# Interface changes in a minibinder against a TniB-like protein

Target, the putative TniB-like transposition protein of Pseudomonas putida: MDTRIKAMHQEFWIDYNSSEAVFRMINNIANVPGRLTAPALLVVGPGGSGKSAIIAQIPKRVKNSSGLLMLDMAESPEINVKKTLRAELALALNLPSSPGARAKSGDEIPNEIREVIKLRKIWGVVIDEFHDALLRSKQEQRINMSILKKLLGPEYGLKLFCFGTVDARNALNSNTEFKRRFKEIVLDDWVEN

Starting design, a 63-residue minibinder: SEELIRWIRFFIRYLKYKKRRVEFAEWKDPEEKERKLKEYEEEIKVKEEILERLEKEEEEEKQ

Here is the predicted structure of the unmutated complex.
Amino acid sequence: MDTRIKAMHQEFWIDYNSSEAVFRMINNIANVPGRLTAPALLVVGPGGSGKSAIIAQIPKRVKNSSGLLMLDMAESPEINVKKTLRAELALALNLPSSPGARAKSGDEIPNEIREVIKLRKIWGVVIDEFHDALLRSKQEQRINMSILKKLLGPEYGLKLFCFGTVDARNALNSNTEFKRRFKEIVLDDWVEN
Amino acid sequence: SEELIRWIRFFIRYLKYKKRRVEFAEWKDPEEKERKLKEYEEEIKVKEEILERLEKEEEEEKQ
């Protein structure tokens, strides 16, 4: 009994410390000037590790969070066709996605997306369930990686804050450019139960 | 307070995005899709009502 109480306190304390480190890093990255290559953050944790709680605190803990675009890449067995990262960008911006118009080299981002990003002064993107953007066919993964590279590049200069499992880390590590650009914070699974 | 107002605005924006993800997806079961859409609609409605009250109170405190 005492051992379980101590374990709960340690899990709470560690989870609380991990949360502070995440917000410190997000705000540090937010302060990087836009003319530089945009940095990115990967927050790694299993389900129940506090990722959703961290995302819920963004409006309170992150300066100018109104300029953050929120994406959710979650897959559902109830859905017949997975959306591309490009389609999710359009949905998050409240733009029409092209119905059925997914090309194999569909890594081109329409000008409408770029113009709305500029108009709304979007400076960063939060991507929840990031592993689901990467655990796809080789071709789809390559397309999504190309889109992420463009968002980080000089045309957009968007900071990326990605939340996912270790599978997302493994996928990013297979690409040396992303390996170098992504800072990483690992969450414990102390609050899983 | 201004902090709570920002928080609720952020969540309404995020919920509306999530609703669009459901609305513009191709579902195997249309009844399940409709149930999920109604869940988001109700949650958004509740939060919009709270936001309206908070904005009214904030305006009155400034006067």

The binder's first helix lay across a target helix bearing Ala56 and Pro59, a strand running through Met70 to Asp72, and another helix bearing Glu88 and Leu91. The binder loop that followed met the target loop from Pro77 to Asn80. The site thus mixed nonpolar surface with acidic side chains and exposed backbone.

All structures and changes in binding were computed rather than measured. Each variant was made from the incumbent, the best design up to that point. Changes always refer to binder residues.

## 1. Positions 3, 20, 26 and 29

The Glu3→Arg/Arg20→Tyr/Glu26→Asp/Asp29→Glu variant, set against the starting design, was predicted to be a far weaker binder. It could not be placed reliably on the target. Binder Arg20 had packed against and hydrogen-bonded to target Leu91 and Asn94, and binder Glu26 had paired backbones with target Asn80. The other positions had no steady contacts, making these the likelier sources of the loss.

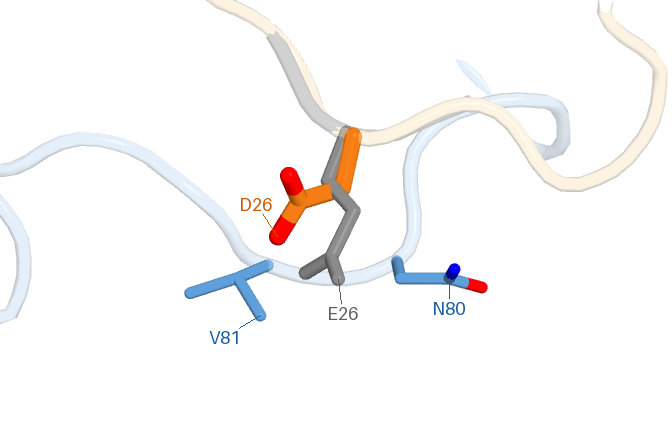
Glu26→Asp is overlaid on the earlier pose, with the old side chain gray, the new one orange, and target Asn80 and Val81 blue. The close-ups each come from a single predicted structure, whose polar contacts are dashed; the text goes by what most predictions agree on, which may be fewer bonds.

## 2. Positions 14, 17 and 18

With Tyr14→Trp/Tyr17→Lys/Lys18→Glu in its first helix, the binder was modelled as a much looser partner. No dependable complex emerged. Both tyrosines had rested on target Met70, and binder Lys18 had formed a salt bridge with target Asp72. Removing a ring and setting an acid beside an acid may both have hurt.

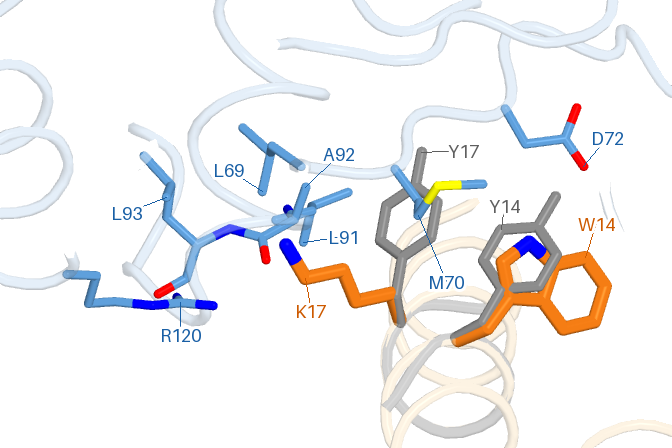
Tyr17→Lys and Tyr14→Trp are overlaid on the earlier pose near target Met70, Asp72 and Leu91.

## 3. Positions 17 and 28

The Tyr17→Thr/Lys28→Tyr variant was expected to bind far less avidly than the incumbent. Its placement was uncertain. Binder Tyr17 had spanned the target strand and Leu91, hydrogen-bonding to target Glu88, a reach that threonine probably could not match. The change at 28 may also have disturbed contacts with the target loop.

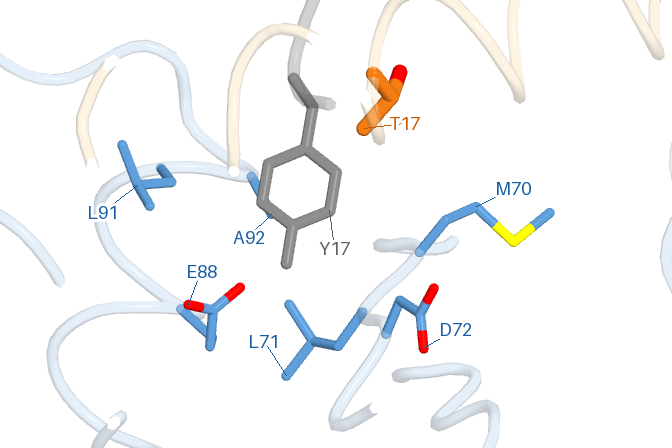
Tyr17→Thr is shown with target Met70, Asp72, Glu88 and Leu91.

## 4. Positions 6, 25 and 26

In short, the prediction for Arg6→Tyr/Ala25→Val/Glu26→Asp was much worse. No clear binding mode was found. In the binder loop, Ala25 had touched target Ile79 and residue 26 had bonded to the backbone of target Asn80, while binder Arg6 only grazed target Pro59. Altered loop geometry was a possible cause, but these contacts did not settle it.

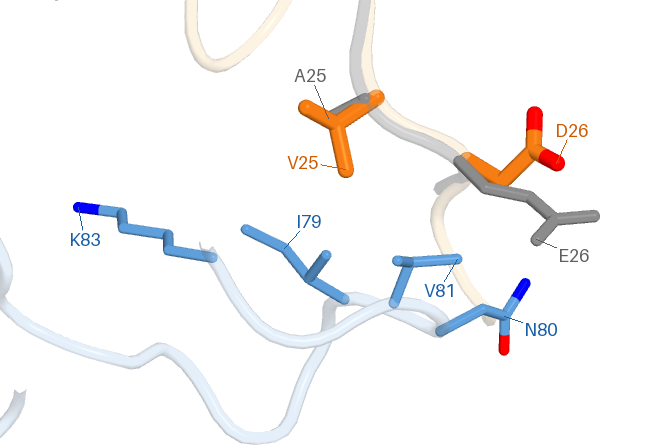
Glu26→Asp and Ala25→Val appear beside target Ile79, Asn80, Val81 and Lys83.

## 5. Positions 3, 17, 18 and 25

Against the incumbent, Glu3→Ile/Tyr17→His/Lys18→His/Ala25→Val was computed to be a far weaker binder. It lacked a trustworthy pose. Histidine is smaller than tyrosine and mostly uncharged, so it probably preserved neither the broad packing at 17 nor the salt bridge from 18 to target Asp72. The starting design remained the incumbent.

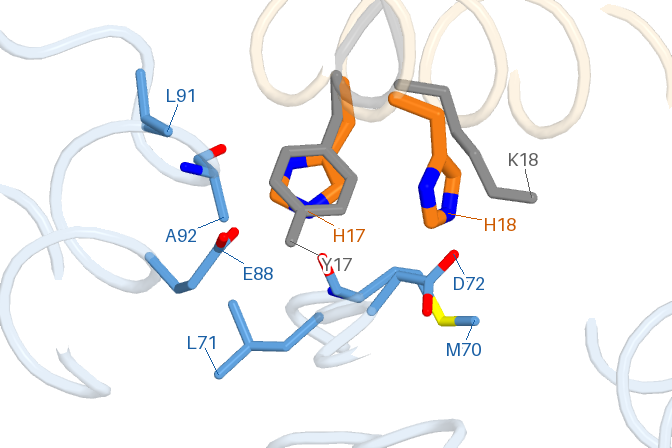
Tyr17→His and Lys18→His are overlaid on the earlier pose near target Met70, Asp72 and Glu88.

## 6. Positions 6, 7 and 17

Introducing Arg6→Ser/Trp7→Glu/Tyr17→Trp made the binder a tighter predicted partner, and all three changes were carried forward. The pose shifted. Binder Trp17 kept the packing on target Met70, Leu71 and Asp72, but reached target Asp128 instead of the Glu88 helix. Binder Ser6 hydrogen-bonded to target Lys60, and residue 7 traded target Ala56 and Pro59 for a bond from its backbone to target Gln57.

Binder Phe10 left target Ile58 and Met70 for Lys60, while binder Phe11 gained target Phe12 and Ser52. The broad indole may have suited the strand surface, but no single change could be credited.

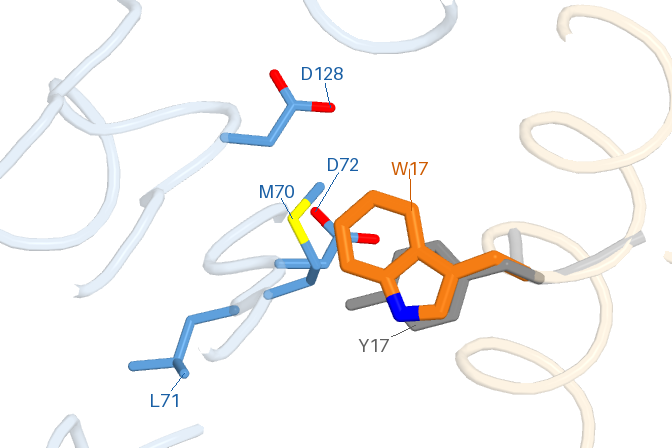
Tyr17→Trp is shown with target Met70, Leu71, Asp72 and Asp128, the old binder overlaid on the new pose.

## 7. Positions 27 and 32

The Trp27→Tyr/Glu32→Ala variant was expected to bind more avidly, and became the incumbent. In the binder loop, tyrosine retained the packing on target Glu78 and Ile79. In the second helix, alanine still touched target Glu78 but no longer held a negative charge beside it. Binder Phe24 also gained contact with target Leu91. Relief of repulsion was a plausible explanation, although the changes were not tested separately.

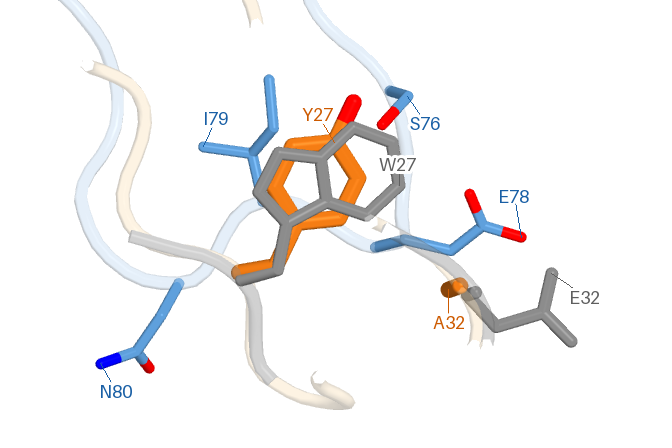
Trp27→Tyr and Glu32→Ala appear with target Ser76, Glu78, Ile79 and Asn80.

## 8. Positions 7, 10 and 17

The computed verdict on Glu7→Trp/Phe10→Lys/Trp17→Tyr was much worse. No reliable complex was obtained. The variant restored the starting residues at 7 and 17 and replaced a ring lying on target Pro59 and Lys60 with a positive charge, which the target lysine may have repelled.

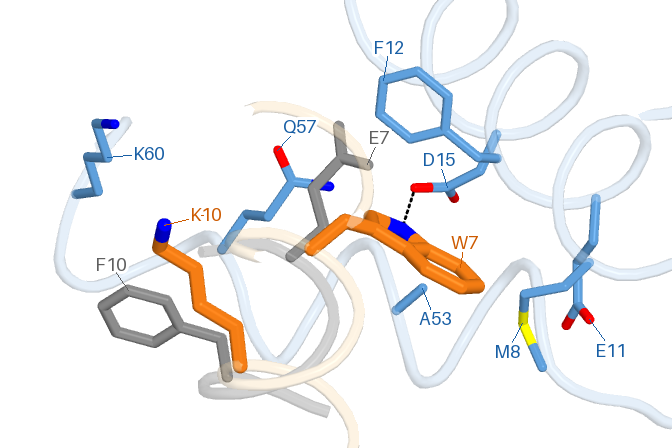
Glu7→Trp and Phe10→Lys are shown near target Phe12, Gln57 and Lys60.

## 9. Positions 14, 21, 24 and 27

The Tyr14→Thr/Arg21→Tyr/Phe24→Val/Tyr27→Lys variant was predicted to be a far weaker binder than the incumbent. Its position was unresolved. Binder Tyr14 had by now settled against target Ser52, Ile55 and Ala56, hydrogen-bonding to target Ser52 and Asp128. Losing this ring together with those on target Leu91 and Ile79 probably removed too much packing, and residue 21 also lost its charge.

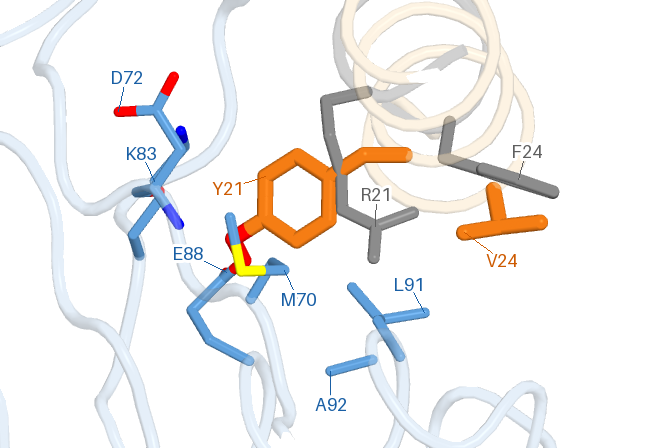
Arg21→Tyr and Phe24→Val appear with target Asp72, Glu88 and Leu91.

## 10. Positions 1, 17 and 50

With Ser1→Met/Trp17→Met/Ile50→Leu, the binder was modelled as a looser partner. Binder Met17 reached only target Met70, giving up Leu71, Asp72 and Asp128, which suggested that a flexible chain covered this surface less well than a flat ring. Residue 50, in the second helix, moved from target Met8 to Phe12. New contacts elsewhere with target Met8 and Arg4 did not compensate.

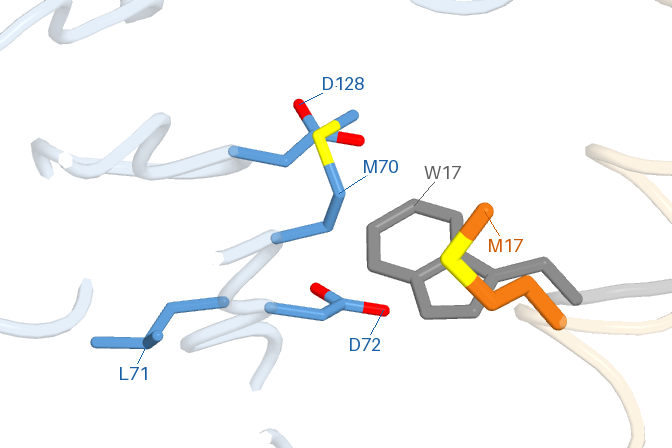
Trp17→Met is shown against target Met70, Leu71, Asp72 and Asp128.

## 11. Positions 14, 21 and 26

The Tyr14→Arg/Arg21→Gly/Glu26→Arg variant was expected to bind far less avidly than the incumbent. It had no credible placement. The ring at 14 was removed, as was the glutamate lying against target Asn80 and Val81. Glycine at 21 left no side chain for target Asp72 and may also have destabilized the first helix.

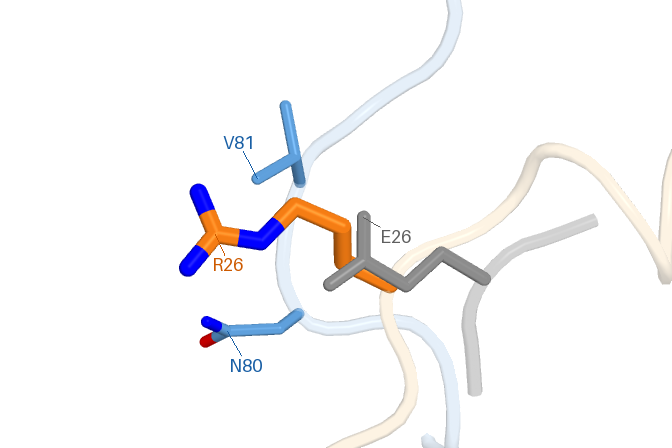
Glu26→Arg appears beside target Asn80 and Val81.

## 12. Positions 7, 26, 29 and 32

In a word, the prediction for Glu7→Tyr/Glu26→Asn/Asp29→Arg/Ala32→Tyr was neutral, and the incumbent stood. Binder Tyr7 added packing on target Phe12 and Ala53 and a hydrogen bond to target Asp15, while binder Arg29 paired with target Glu78. Residue 26 kept only its backbone bond to target Asn80. Gains and losses may have cancelled, or the new contacts were worth little.

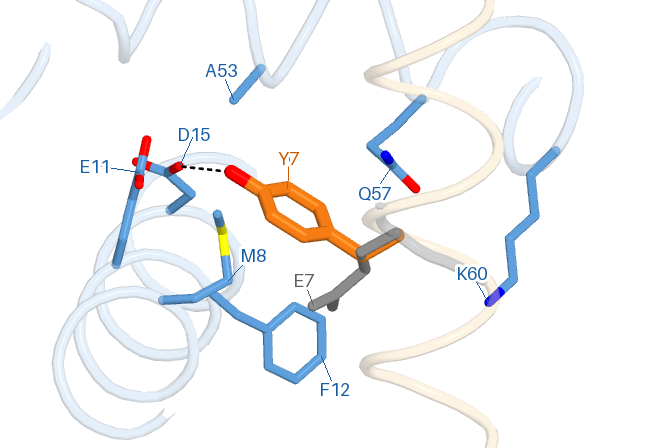
Glu7→Tyr is shown among target Phe12, Asp15, Ala53 and Gln57.

## 13. Positions 21, 24 and 53

Set against the incumbent, Arg21→Asn/Phe24→Leu/Arg53→Glu was computed to be a roughly equivalent binder and was not retained. Residue 21 lost its salt bridge to target Glu88 but hydrogen-bonded to target Asp72, and leucine still met target Leu91. In the second helix, residue 53 switched its salt bridge from target Asp2 to Arg4. These exchanges appeared to balance.

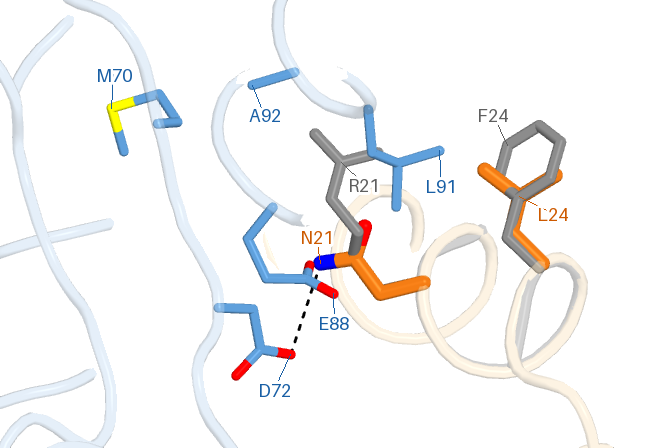
Arg21→Asn and Phe24→Leu appear with target Asp72, Glu88 and Leu91.

## 14. Positions 3, 11 and 29

Introducing Glu3→Tyr/Phe11→His/Asp29→Ser gave a looser predicted partner. Binder His11 hydrogen-bonded to target Ser52 but no longer covered target Phe12 or Ala56, suggesting that this patch preferred a nonpolar ring. Residue 3 exchanged its salt bridge with target Lys60 for packing on Phe12. Binder Tyr14 also lost its bond to target Ser52, and binder Trp17 its contact with target Asp128.

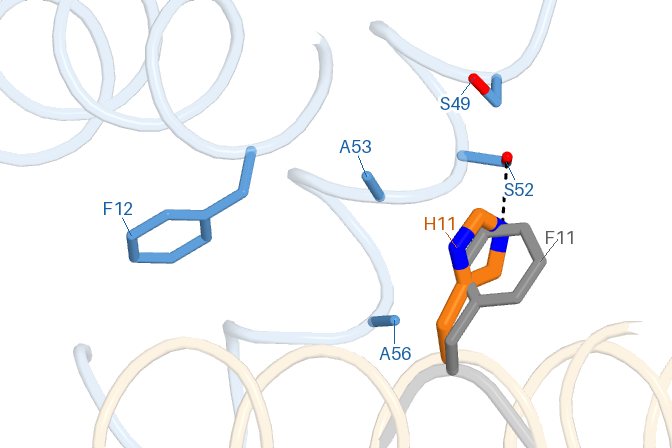
Phe11→His is shown with target Phe12, Ser52, Ala53 and Ala56.

## 15. Positions 8, 14, 21 and 24

The Ile8→Asp/Tyr14→Phe/Arg21→Lys/Phe24→Leu variant was expected to bind much less avidly than the incumbent. No convincing complex resulted. Aspartate put a charge where isoleucine had met target Met8, and phenylalanine lacked the hydroxyl for bonding to target Ser52 and Asp128. Either seemed a likelier cause than leucine at 24, which variant 13 had tolerated.

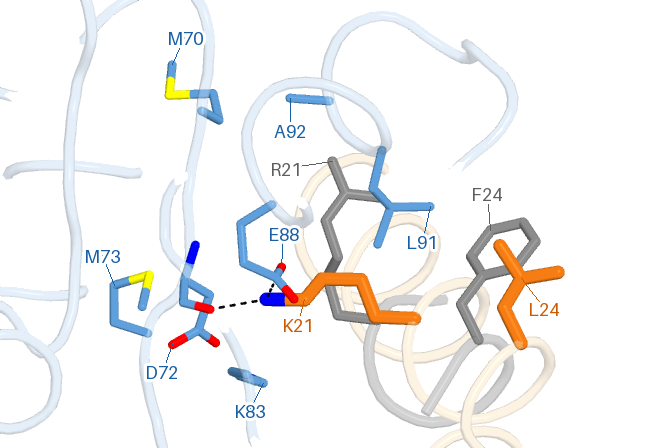
Arg21→Lys and Phe24→Leu appear near target Asp72, Lys83, Glu88 and Leu91.

## 16. Positions 18, 28 and 54

Put briefly, Lys18→Arg/Lys28→Arg/Leu54→Met was predicted to be much worse. Yet binder Arg18 kept the salt bridges to target Asp72, Asp128 and Glu129, and binder Arg28 kept its hydrogen bonds. Packing was lost between residue 28 and target Glu78 and Ile79, between residue 54 and target Ile5, and elsewhere at target Pro59 and Asp128. These losses did not fully explain so large a decline.

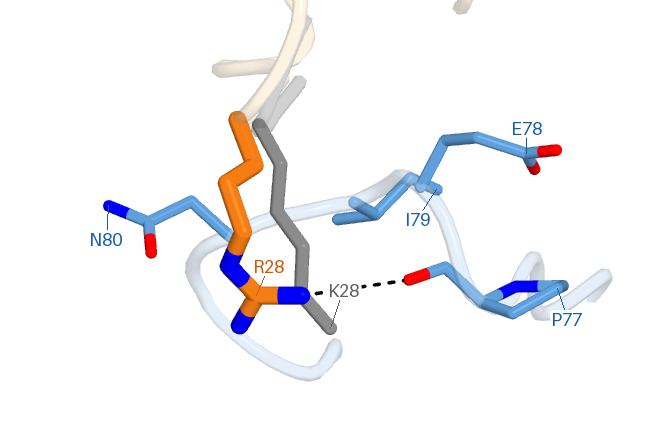
Lys28→Arg is shown along target Pro77, Glu78, Ile79 and Asn80.

## 17. Positions 3, 6, 10 and 54

The Glu3→Asp/Ser6→Asn/Phe10→Ile/Leu54→Ile variant was modelled as a far weaker binder than the incumbent. Target Lys60 lost both its salt bridge from residue 3 and its hydrogen bond from residue 6. Binder Ile10 touched target Ala56, Gln57 and Lys60 but left Pro59, while residue 54 stayed on target Ile5. The cost therefore probably arose around target Pro59 and Lys60.

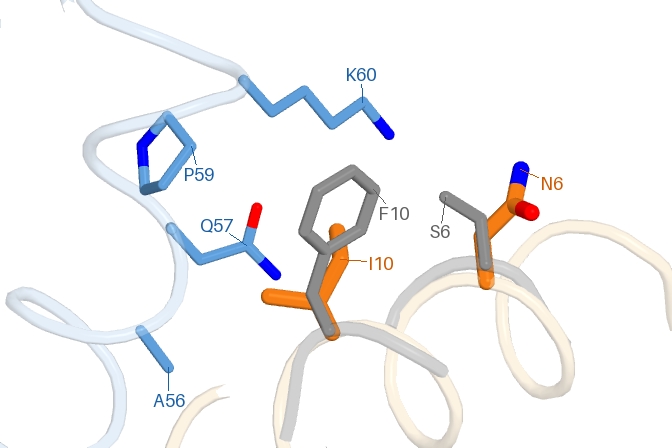
Phe10→Ile and Ser6→Asn appear with target Ala56, Gln57, Pro59 and Lys60.

## 18. Positions 21, 25, 26 and 53

With Arg21→Asn/Ala25→Thr/Glu26→Pro/Arg53→Gln, the binder was predicted to be a tighter partner, and these changes were kept. Binder Thr25 gained packing on target Ile79, binder Pro26 preserved the backbone bond to target Asn80, and binder Arg20 regained a hydrogen bond to target Asn94. Residue 21 stayed on target Asp72, although the salt bridges to target Glu88 and Asp2 disappeared. Proline may have stiffened the loop, and glutamine may have eased repulsion from target Arg4, but neither effect was isolated.

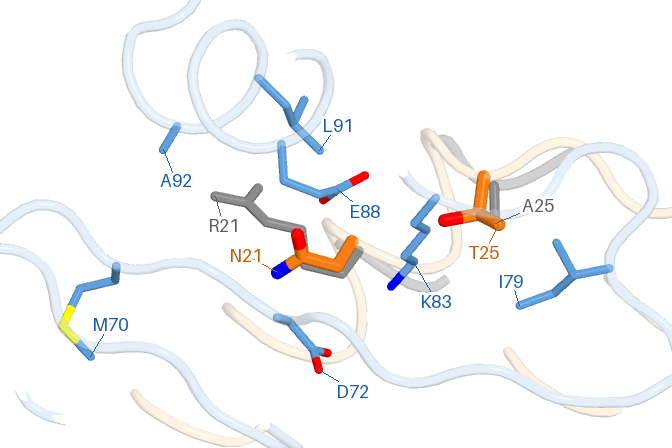
Arg21→Asn and Ala25→Thr are shown with target Asp72, Ile79 and Glu88.

## The resulting design and the target's preferences

The best design combined variants 6, 7 and 18: SEELISEIRFFIRYLKWKKRNVEFTPYKDPEAKERKLKEYEEEIKVKEEILEQLEKEEEEEKQ

It had a confidently modelled interface and was predicted to bind far better than the starting design.

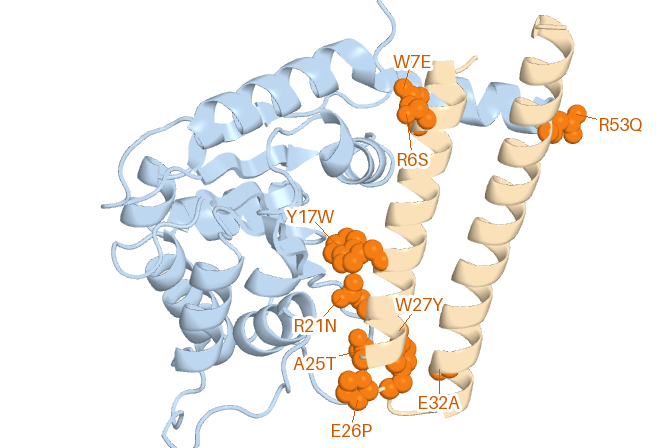
The whole final complex is shown with the target pale blue, the binder pale orange, and side chains differing from the start as orange spheres.

The predictions favored an aromatic face on the binder's first helix: Phe10 on target Pro59 and Lys60, Phe11 on target Phe12 and Ala56, Tyr14 between target Ser52 and Asp128, and Trp17 across the target strand at Met70. Flanking it, binder Lys18 met the acidic cluster of target Asp72, Asp128 and Glu129, while binder Glu3 and Ser6 engaged target Lys60. Aliphatic side chains at binder positions 8, 50 and 54 covered target Met8 and Ile5.

In the binder loop, the predictions favored backbone bonds from positions 26 and 28 to target Asn80 and Glu78, with binder Thr25, Tyr27 and Lys28 around target Ile79. Uncharged residues at binder positions 32 and 53 avoided like charges near target Glu78 and Arg4, and position 21 did not need a salt bridge. The changes to avoid were those seen only in poorer variants, always alongside other changes: removing the ring at 10 or 17, or replacing binder Glu3, Phe11, Tyr14, Lys18 or Lys28, even with a close chemical relative.